The target is a DUF910 family protein: MKNFYDVQQLLKRFGHFLYMGDRMLDMEMMETEIKELYLSGLITKEEMHEALLVIRNEMVQEKKKRMKSRGLK

The starting binder is a 124-residue nanobody: QVQLVESGGGLVQPGGSLRLSCAASGFTFEDSIMNWVRQPPGKGLEWVSGISSSGSLTTYADSVEGRFTIIRDNDKKMVYLQMTSLKTEDTAVYYCARENILAFSGFLGSIDVEGQGTQVTVSS

This is the structural model for those sequences.
């Protein structure tokens, strides 16, 4: 699992396809859903770790983009 | 008891290089995601890089991608951050941190900062 699209496809396979209208909120829900899949035994620990790292990187990029467009640092 | 001990910081000129080290003990290091985070003067924590438990995936903030490399050695329970082409904006206290998967979701909410950190100062 190497990029944000892969994480989205993983969640889609389990019917976890929720759009809340805010990318940061969507990604926070994605983190929760990934952890729940692991705790339920539906994905491996390595799959969870890779997904969480990918989501983390995407959240960082989104936060930086929002600060830049608002002129905040 | 969990311990993370950062070292390798110092004063360097812009364009310089440093290698940070992190010695880990008191938890199953080889089963944990590890991260580097930094705190610039007068600012909050900023995520820098992460590495999966096996090392199969590394991720970087845009501001450091191409200049920094995260490396782990599970036999020695070590994490490293190889920094090159350093900029004044890289000045910060650097911490290594493990991922707490039981923490609340949210920006940086699952990262446990437990060490004292190591100071990196980039100045001419």
């Amino acid at each position: 699992m190497k990029n944000f699209y892969d994480v989205q496809q993983l969640l889609k396979r389990f019917g976890h396809f929720l759009y809340m209208g805010d990318r940061m909120l969507d990604m926070e829900m994605m983190e929760t859903e990934i952890k729940e899949l692991y705790l339920s035994g539906l994905i491996t620990k390595e799959e969870m770790h890779e997904a969480l790292l990918v989501i983390r990187n995407e959240m960082v990029q989104e936060k930086k983009k929002r600060m830049k467009s608002r002129g905040l640092k | 008891q969990v311990q993370l001990v950062e070292s390798g910081g110092g004063l360097v000129q812009p364009g310089g290089s440093l290698r940070l080290s992190c010695a880990a003990s008191g938890f199953t290091f080889e089963d944990s995601i590890m991260n580097w985070v930094r705190q610039p003067p007068g600012k909050g924590l900023e995520w820098v890089s992460g590495i999966s438990s096996s090392g199969s995936l590394t991720t970087y903030a845009d501001s450091v991608e191409g200049r920094f490399t995260i490396i782990r050695d599970n036999d020695k329970k070590m994490v490293y951050l190889q920094m090159t082409s350093l900029k004044t904006e890289d000045t910060a206290v650097y911490y290594c941190a493990r991922e707490n998967i039981l923490a609340f979701s949210g920006f940086l909410g699952s990262i446990d900062v437990e060490g004292q950190g190591t100071q990196v100062t980039v100045s001419s």

The site is almost entirely helical. Hydrophobic target residues such as M48, L52, L53, V54, M59 and V60 lie among charged ones, including K35, K45, E46, E50 and R56. Numbering runs sequentially along each chain and does not follow an antibody scheme. Every structure here, and every verdict on whether a substitution strengthens, weakens or preserves binding, is computed rather than measured. Each mutant is compared with the baseline, the best design up to that point.

## Mutant 1: E99M

Problem: Is E99M better, worse or the same as the baseline for binding the target?

Solution: Worse, by prediction. Binder E99 forms a salt bridge with target R56, while the mutant cannot be placed reliably on the target. Methionine has similar reach but no charge, so losing that pairing is the likely cause.

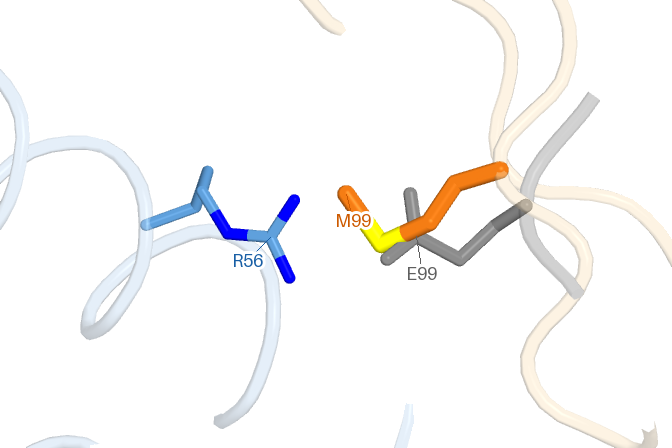
E99M beside target R56, with the old side chain in gray, the new one in orange and the target residue in blue. Throughout, dashed lines are the polar contacts of just the one model drawn; the text follows the consensus of the predictions, so the two can differ.

## Mutant 2: D31E

Problem: Does D31E hurt binding?

Solution: No, predicted binding is essentially unchanged. Both aspartate and glutamate form a salt bridge with target K45, which seems to tolerate the extra length. The baseline keeps D31.

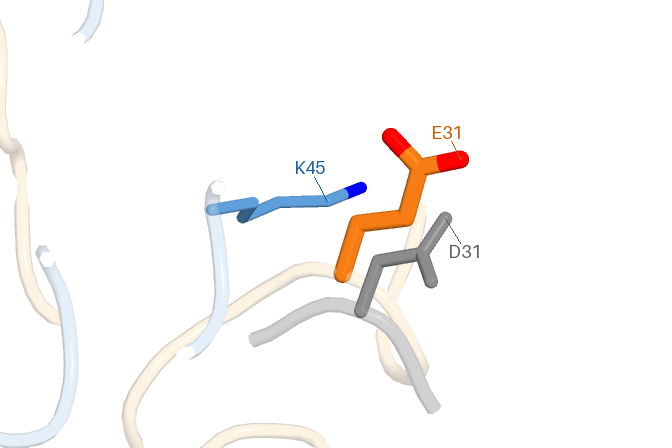
D31E beside target K45.

## Mutant 3: S52L

Problem: Is S52L a favorable change for binding?

Solution: No, it is predicted to be unfavorable. Binder S52 only grazes target E46 and L53, and the mutant has no dependable modelled position. Leucine may be too bulky or too greasy for this spot.

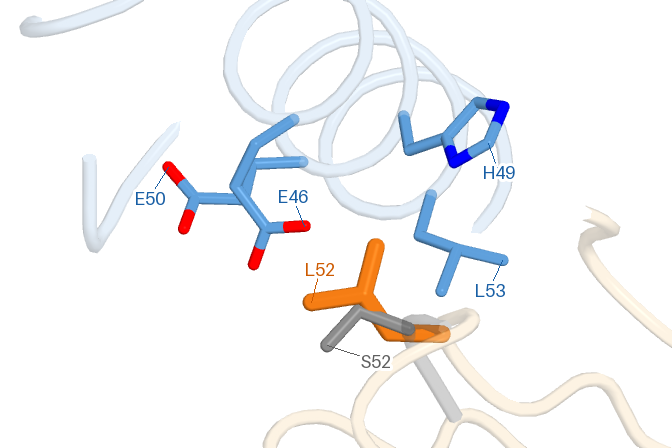
S52L with target E46, H49, E50 and L53.

## Mutant 4: E99S

Problem: Is binding enhanced by E99S?

Solution: No, predicted binding is diminished. Short, neutral serine cannot replace the salt bridge to target R56, and no convincing complex emerges. With both a hydrophobic and a polar replacement falling short, the negative charge looks important.

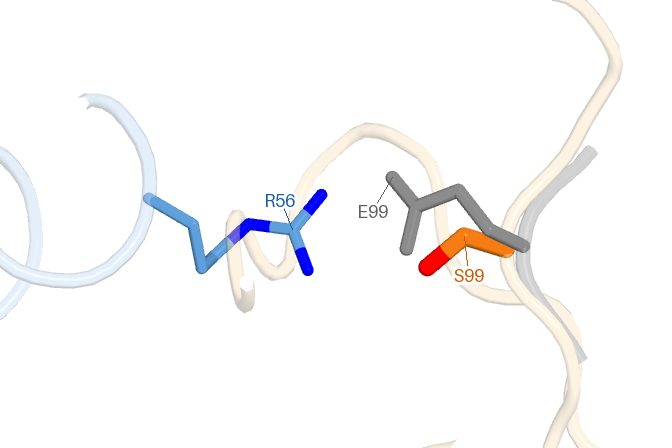
E99S laid onto the earlier design's pose, beside target R56.

## Mutant 5: D31P

Problem: What does D31P do to affinity for the target?

Solution: It lowers the predicted affinity. Proline removes the charge that pairs with target K45 and may also distort the binder's loop. The mutant's placement is too uncertain to separate these effects.

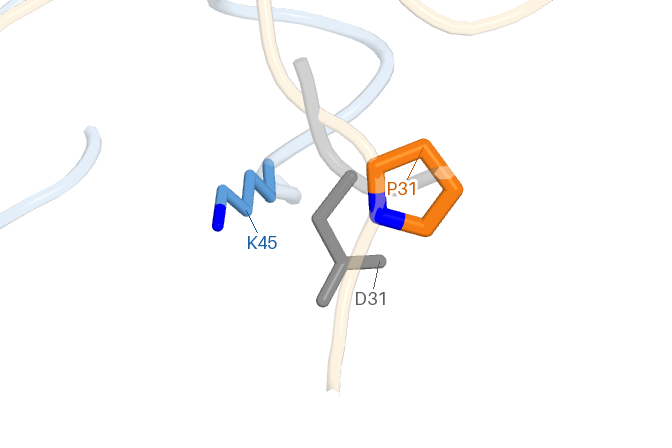
D31P beside target K45.

## Mutant 6: G106F

Problem: Does G106F bind better than the baseline, worse or about the same?

Solution: It is expected to bind worse. Binder G106 lightly brushes target E28, E31 and M59, and with phenylalanine there is no trustworthy pose. The loop may need glycine's small size or its flexibility.

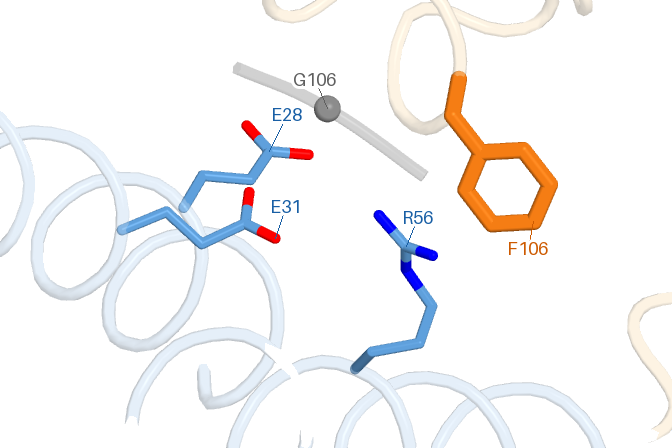
G106F laid onto the earlier design's pose, with target E28, E31 and R56.

## Mutant 7: I33Y

Problem: Does I33Y hurt the nanobody's binding?

Solution: Yes, it hurts predicted binding. Binder I33 rests against target H49, L52 and L53, whereas the tyrosine mutant finds no clear fit. A large ring with a polar tip plausibly crowds this patch.

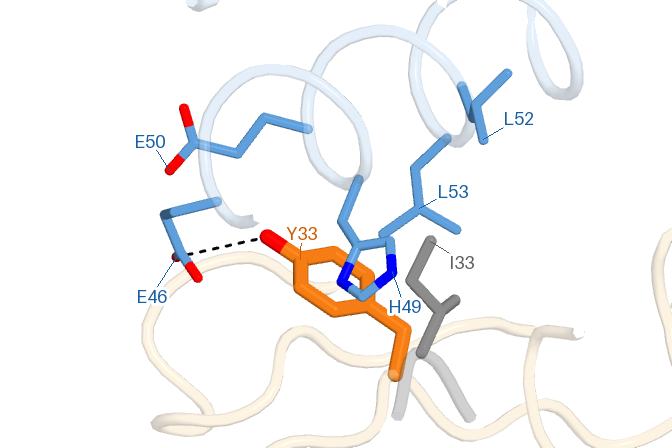
I33Y with target E46, H49, E50, L52 and L53.

## Mutant 8: I33L

Problem: Is I33L a favorable substitution?

Solution: Yes, it is computed to be favorable, and L33 joins the baseline. Leucine stays against target H49 and L53 but gives up L52. Elsewhere, binder N35 gains a hydrogen bond to target R56, binder S53 gains a backbone hydrogen bond to target H49, and binder I101 meets target Y38. In exchange, I101 loses its backbone hydrogen bond to target K35, and binder D62 stops packing against target Q61. Moving the side chain's branch point may let the wider interface settle better.

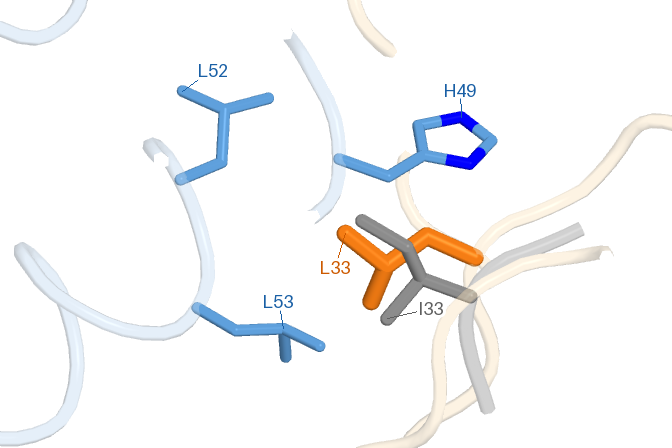
I33L with target H49, L52 and L53.

## Mutant 9: L57F

Problem: Does L57F enhance binding to the target?

Solution: Yes, predicted binding is enhanced, and F57 is carried forward. Phenylalanine keeps leucine's contacts with target E50 and L53 and extends to V54. Covering more of this hydrophobic helix face appears to outweigh a lost hydrogen bond between binder S56 and target E50.

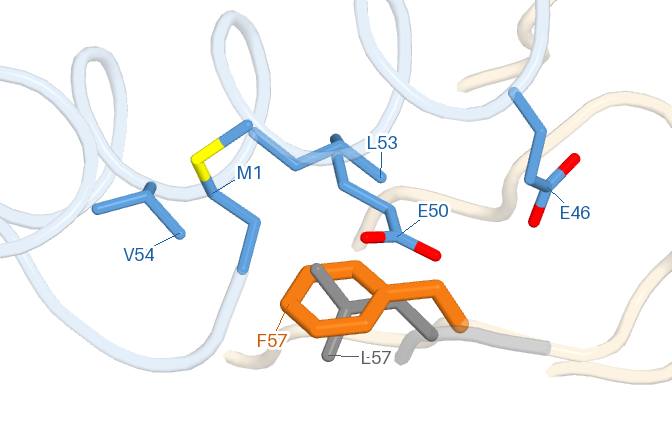
L57F with target M1, E46, E50, L53 and V54.

## Mutant 10: F107K

Problem: How does F107K affect affinity?

Solution: It lowers the predicted affinity sharply. Binder F107 lies against target M24, M59, V60 and K63, while lysine makes no lasting contact. Hydrogen bonds from binder N35 to target R56 and binder S105 to target T32 also disappear. A positive charge probably suits neither the greasy patch nor the target's nearby K63.

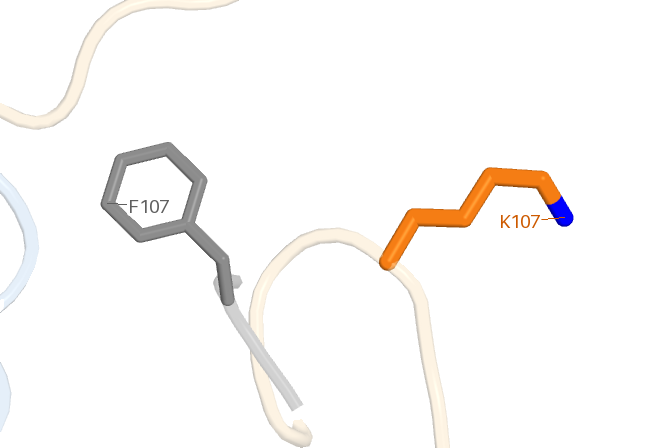
F107K, with the old binder laid onto the new pose and no target residue close enough to draw.

## Mutant 11: F57I

Problem: Is F57I better, worse or the same for binding?

Solution: Worse, according to the prediction. Isoleucine still touches target E50 and L53 but, like the earlier leucine, misses V54. This supports the idea that the ring's value lies in its reach.

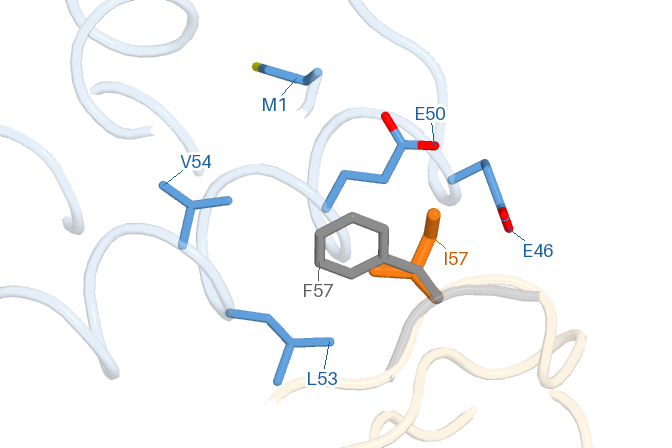
F57I with target M1, E46, E50, L53 and V54.

## Mutant 12: I101E

Problem: Does I101E harm binding?

Solution: Yes, modelled binding suffers. Binder I101 sits against target Y38 and M48. Glutamate keeps M48 but trades Y38 for packing and a hydrogen bond with target H49, and binder F104 picks up target T32. Meanwhile, binder D31 loses its salt bridge to target K45, and binder N35 and S105 lose their hydrogen bonds. A charge at this hydrophobic spot seems to disturb more than the new contacts repay.

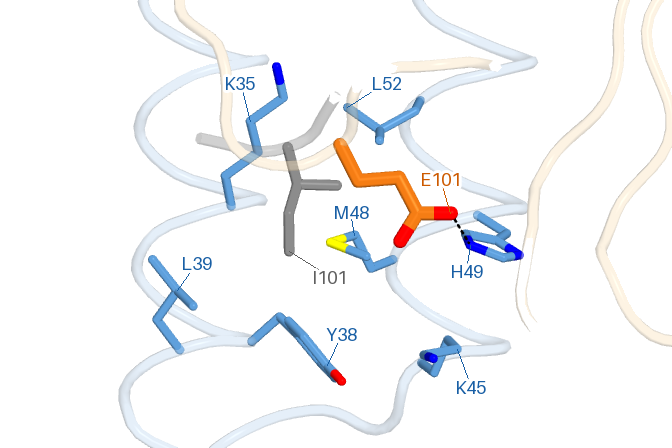
I101E with target residues including Y38, K45, M48 and H49.

## Mutant 13: N100E

Problem: Would N100E be a favorable change?

Solution: No, the prediction is unfavorable. Asparagine and glutamate both make only glancing contact with target K35, so the contacts do not explain the result.

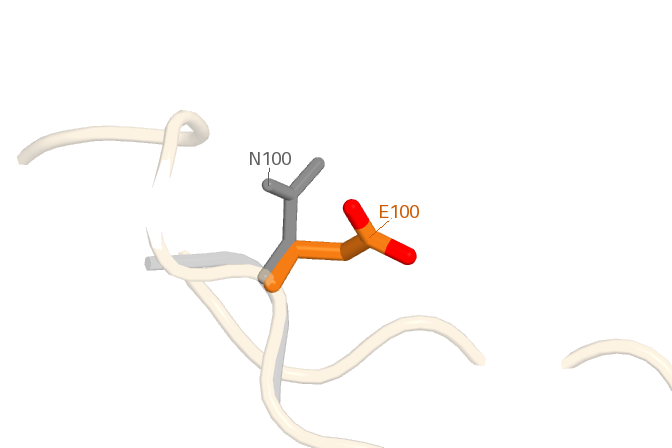
N100E, with no target residue close enough to draw.

## Mutant 14: L33I

Problem: Is binding enhanced by L33I?

Solution: No, computed binding is diminished. Restoring isoleucine brings back its contact with target L52 and the backbone hydrogen bond from binder I101 to target K35. However, binder N35 loses its hydrogen bond to target R56, and I101 leaves target Y38. The preference for leucine thus holds with F57 present too.

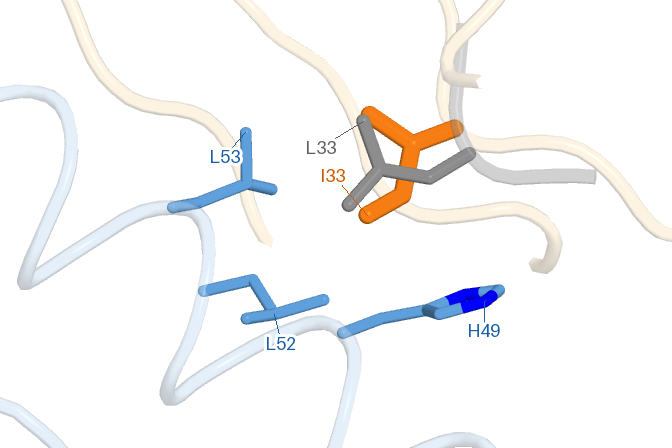
L33I with target H49, L52 and L53.

## Mutant 15: F107D

Problem: What does F107D do to the binder's affinity?

Solution: It lowers the expected affinity. Aspartate only skims target M59 and K63, where phenylalanine covers those residues along with M24 and V60. Charges of both signs fare poorly here, which suggests that the patch needs hydrophobic bulk.

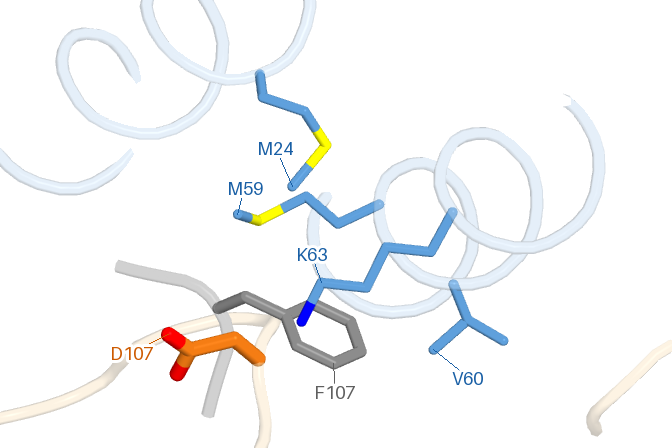
F107D with target M24, M59, V60 and K63.

## Mutant 16: N35Q

Problem: Is N35Q better than the baseline, worse or the same?

Solution: About the same in predicted binding. Glutamine preserves the hydrogen bond to target R56. Binder L33 gains target L52, and target K35 gains a salt bridge from binder E99 and a backbone hydrogen bond from binder N100, while binder S105 loses its bond to target T32. The reshuffle brings no clear benefit, and N35 stays.

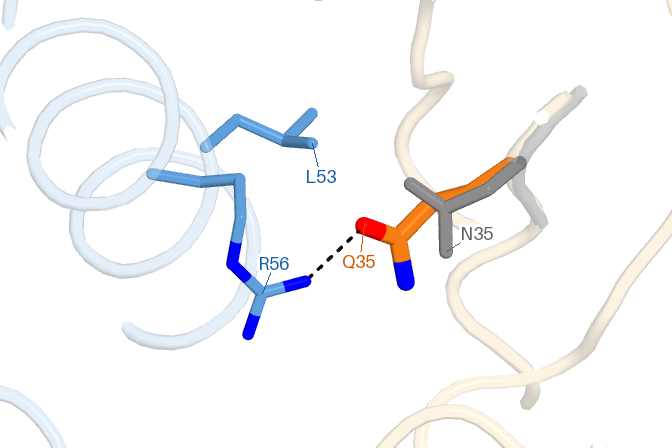
N35Q with target L53 and R56.

## Mutant 17: S105D

Problem: Does S105D hurt binding?

Solution: No, modelled binding is essentially unchanged. Binder S105 touches target E28 and E31 and hydrogen-bonds to T32. Aspartate holds no steady contact, and the bond from binder N35 to target R56 also goes. These contacts appear dispensable here, though the baseline retains S105.

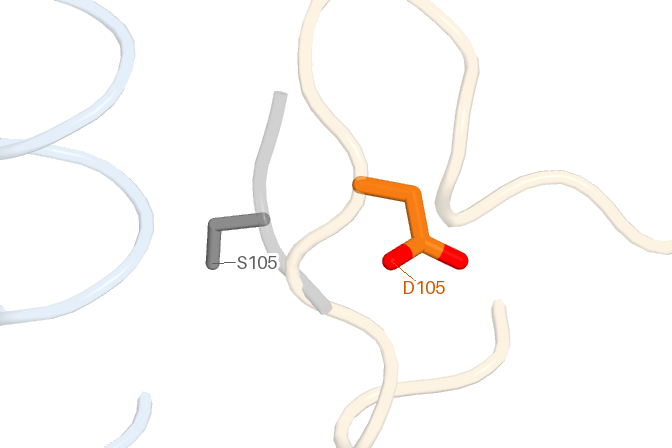
S105D, with the old binder laid onto the new pose and no target residue near enough to show.

## Mutant 18: T59M

Problem: Is T59M favorable for binding the target?

Solution: Yes, it is predicted to be favorable, and it enters the baseline. Threonine touches only target L53, while methionine reaches L53, V54 and N57. Its long, flexible, nonpolar side chain probably follows the helix surface more closely.

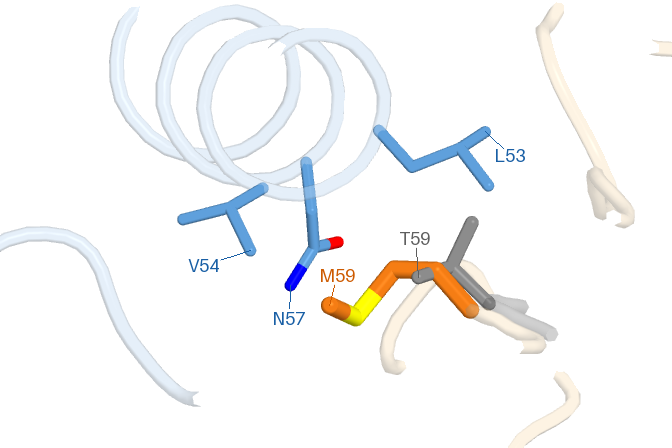
T59M with target L53, V54 and N57.

## Mutant 19: I111D

Problem: Does I111D enhance binding?

Solution: No, predicted binding is diminished. Binder I111 leans on target R56, but aspartate makes no stable contact despite its complementary charge. Binder E99 gains target K35 and L52, binder F107 swaps target K63 for R56, and binder N35 and S105 lose their hydrogen bonds. Position 111 seems better suited to nonpolar packing against the arginine than to pairing with its charge.

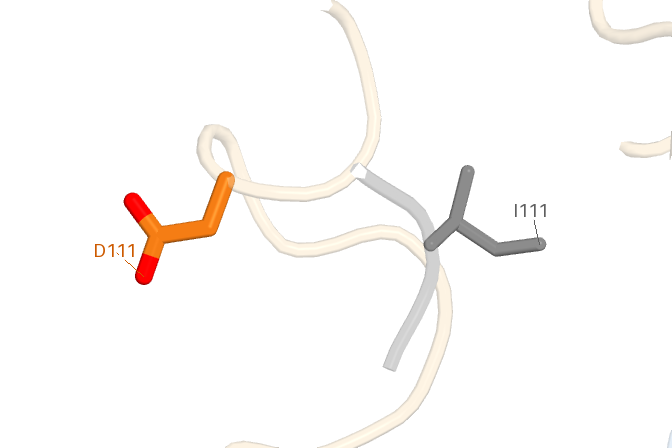
I111D, with the old binder laid onto the new pose and no target residue close enough to draw.

## What this target wants

The best design overall carries I33L, L57F and T59M: QVQLVESGGGLVQPGGSLRLSCAASGFTFEDSLMNWVRQPPGKGLEWVSGISSSGSFTMYADSVEGRFTIIRDNDKKMVYLQMTSLKTEDTAVYYCARENILAFSGFLGSIDVEGQGTQVTVSS

Its predicted binding is far better than that of the starting design, and its modelled interface is moderately confident.

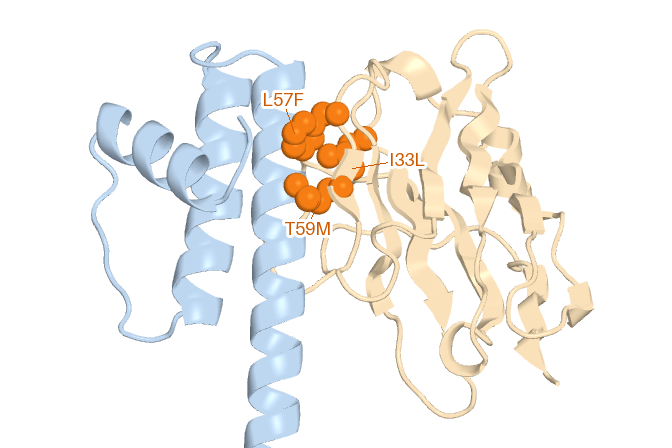
The final complex, with the target in pale blue, the binder in pale orange and the side chains changed by I33L, L57F and T59M as orange spheres.

The predictions favor well-fitted hydrophobic coverage of the helix around target L53 and V54. On the binder, that means leucine at 33, phenylalanine at 57 and methionine at 59. Extra reach appears useful at 57 and 59, whereas shape matters at 33, where both isoleucine and tyrosine fall short. Binder I101, F107 and I111 supply further nonpolar packing, and every charged replacement tried at these positions weakens predicted binding, severely so for F107K.

Among the polar positions, the predictions favor glutamate at binder 99 facing target R56, and either acidic residue at binder 31 facing target K45. Either amide serves at binder 35, and binder 105 tolerates aspartate. In the final model, binder S52, S54 and S56 hydrogen-bond to target E46, and binder S53 to target H49, although only S52 is varied here. The computed results argue against leucine at binder 52, phenylalanine at 106, proline at 31 and glutamate at 100.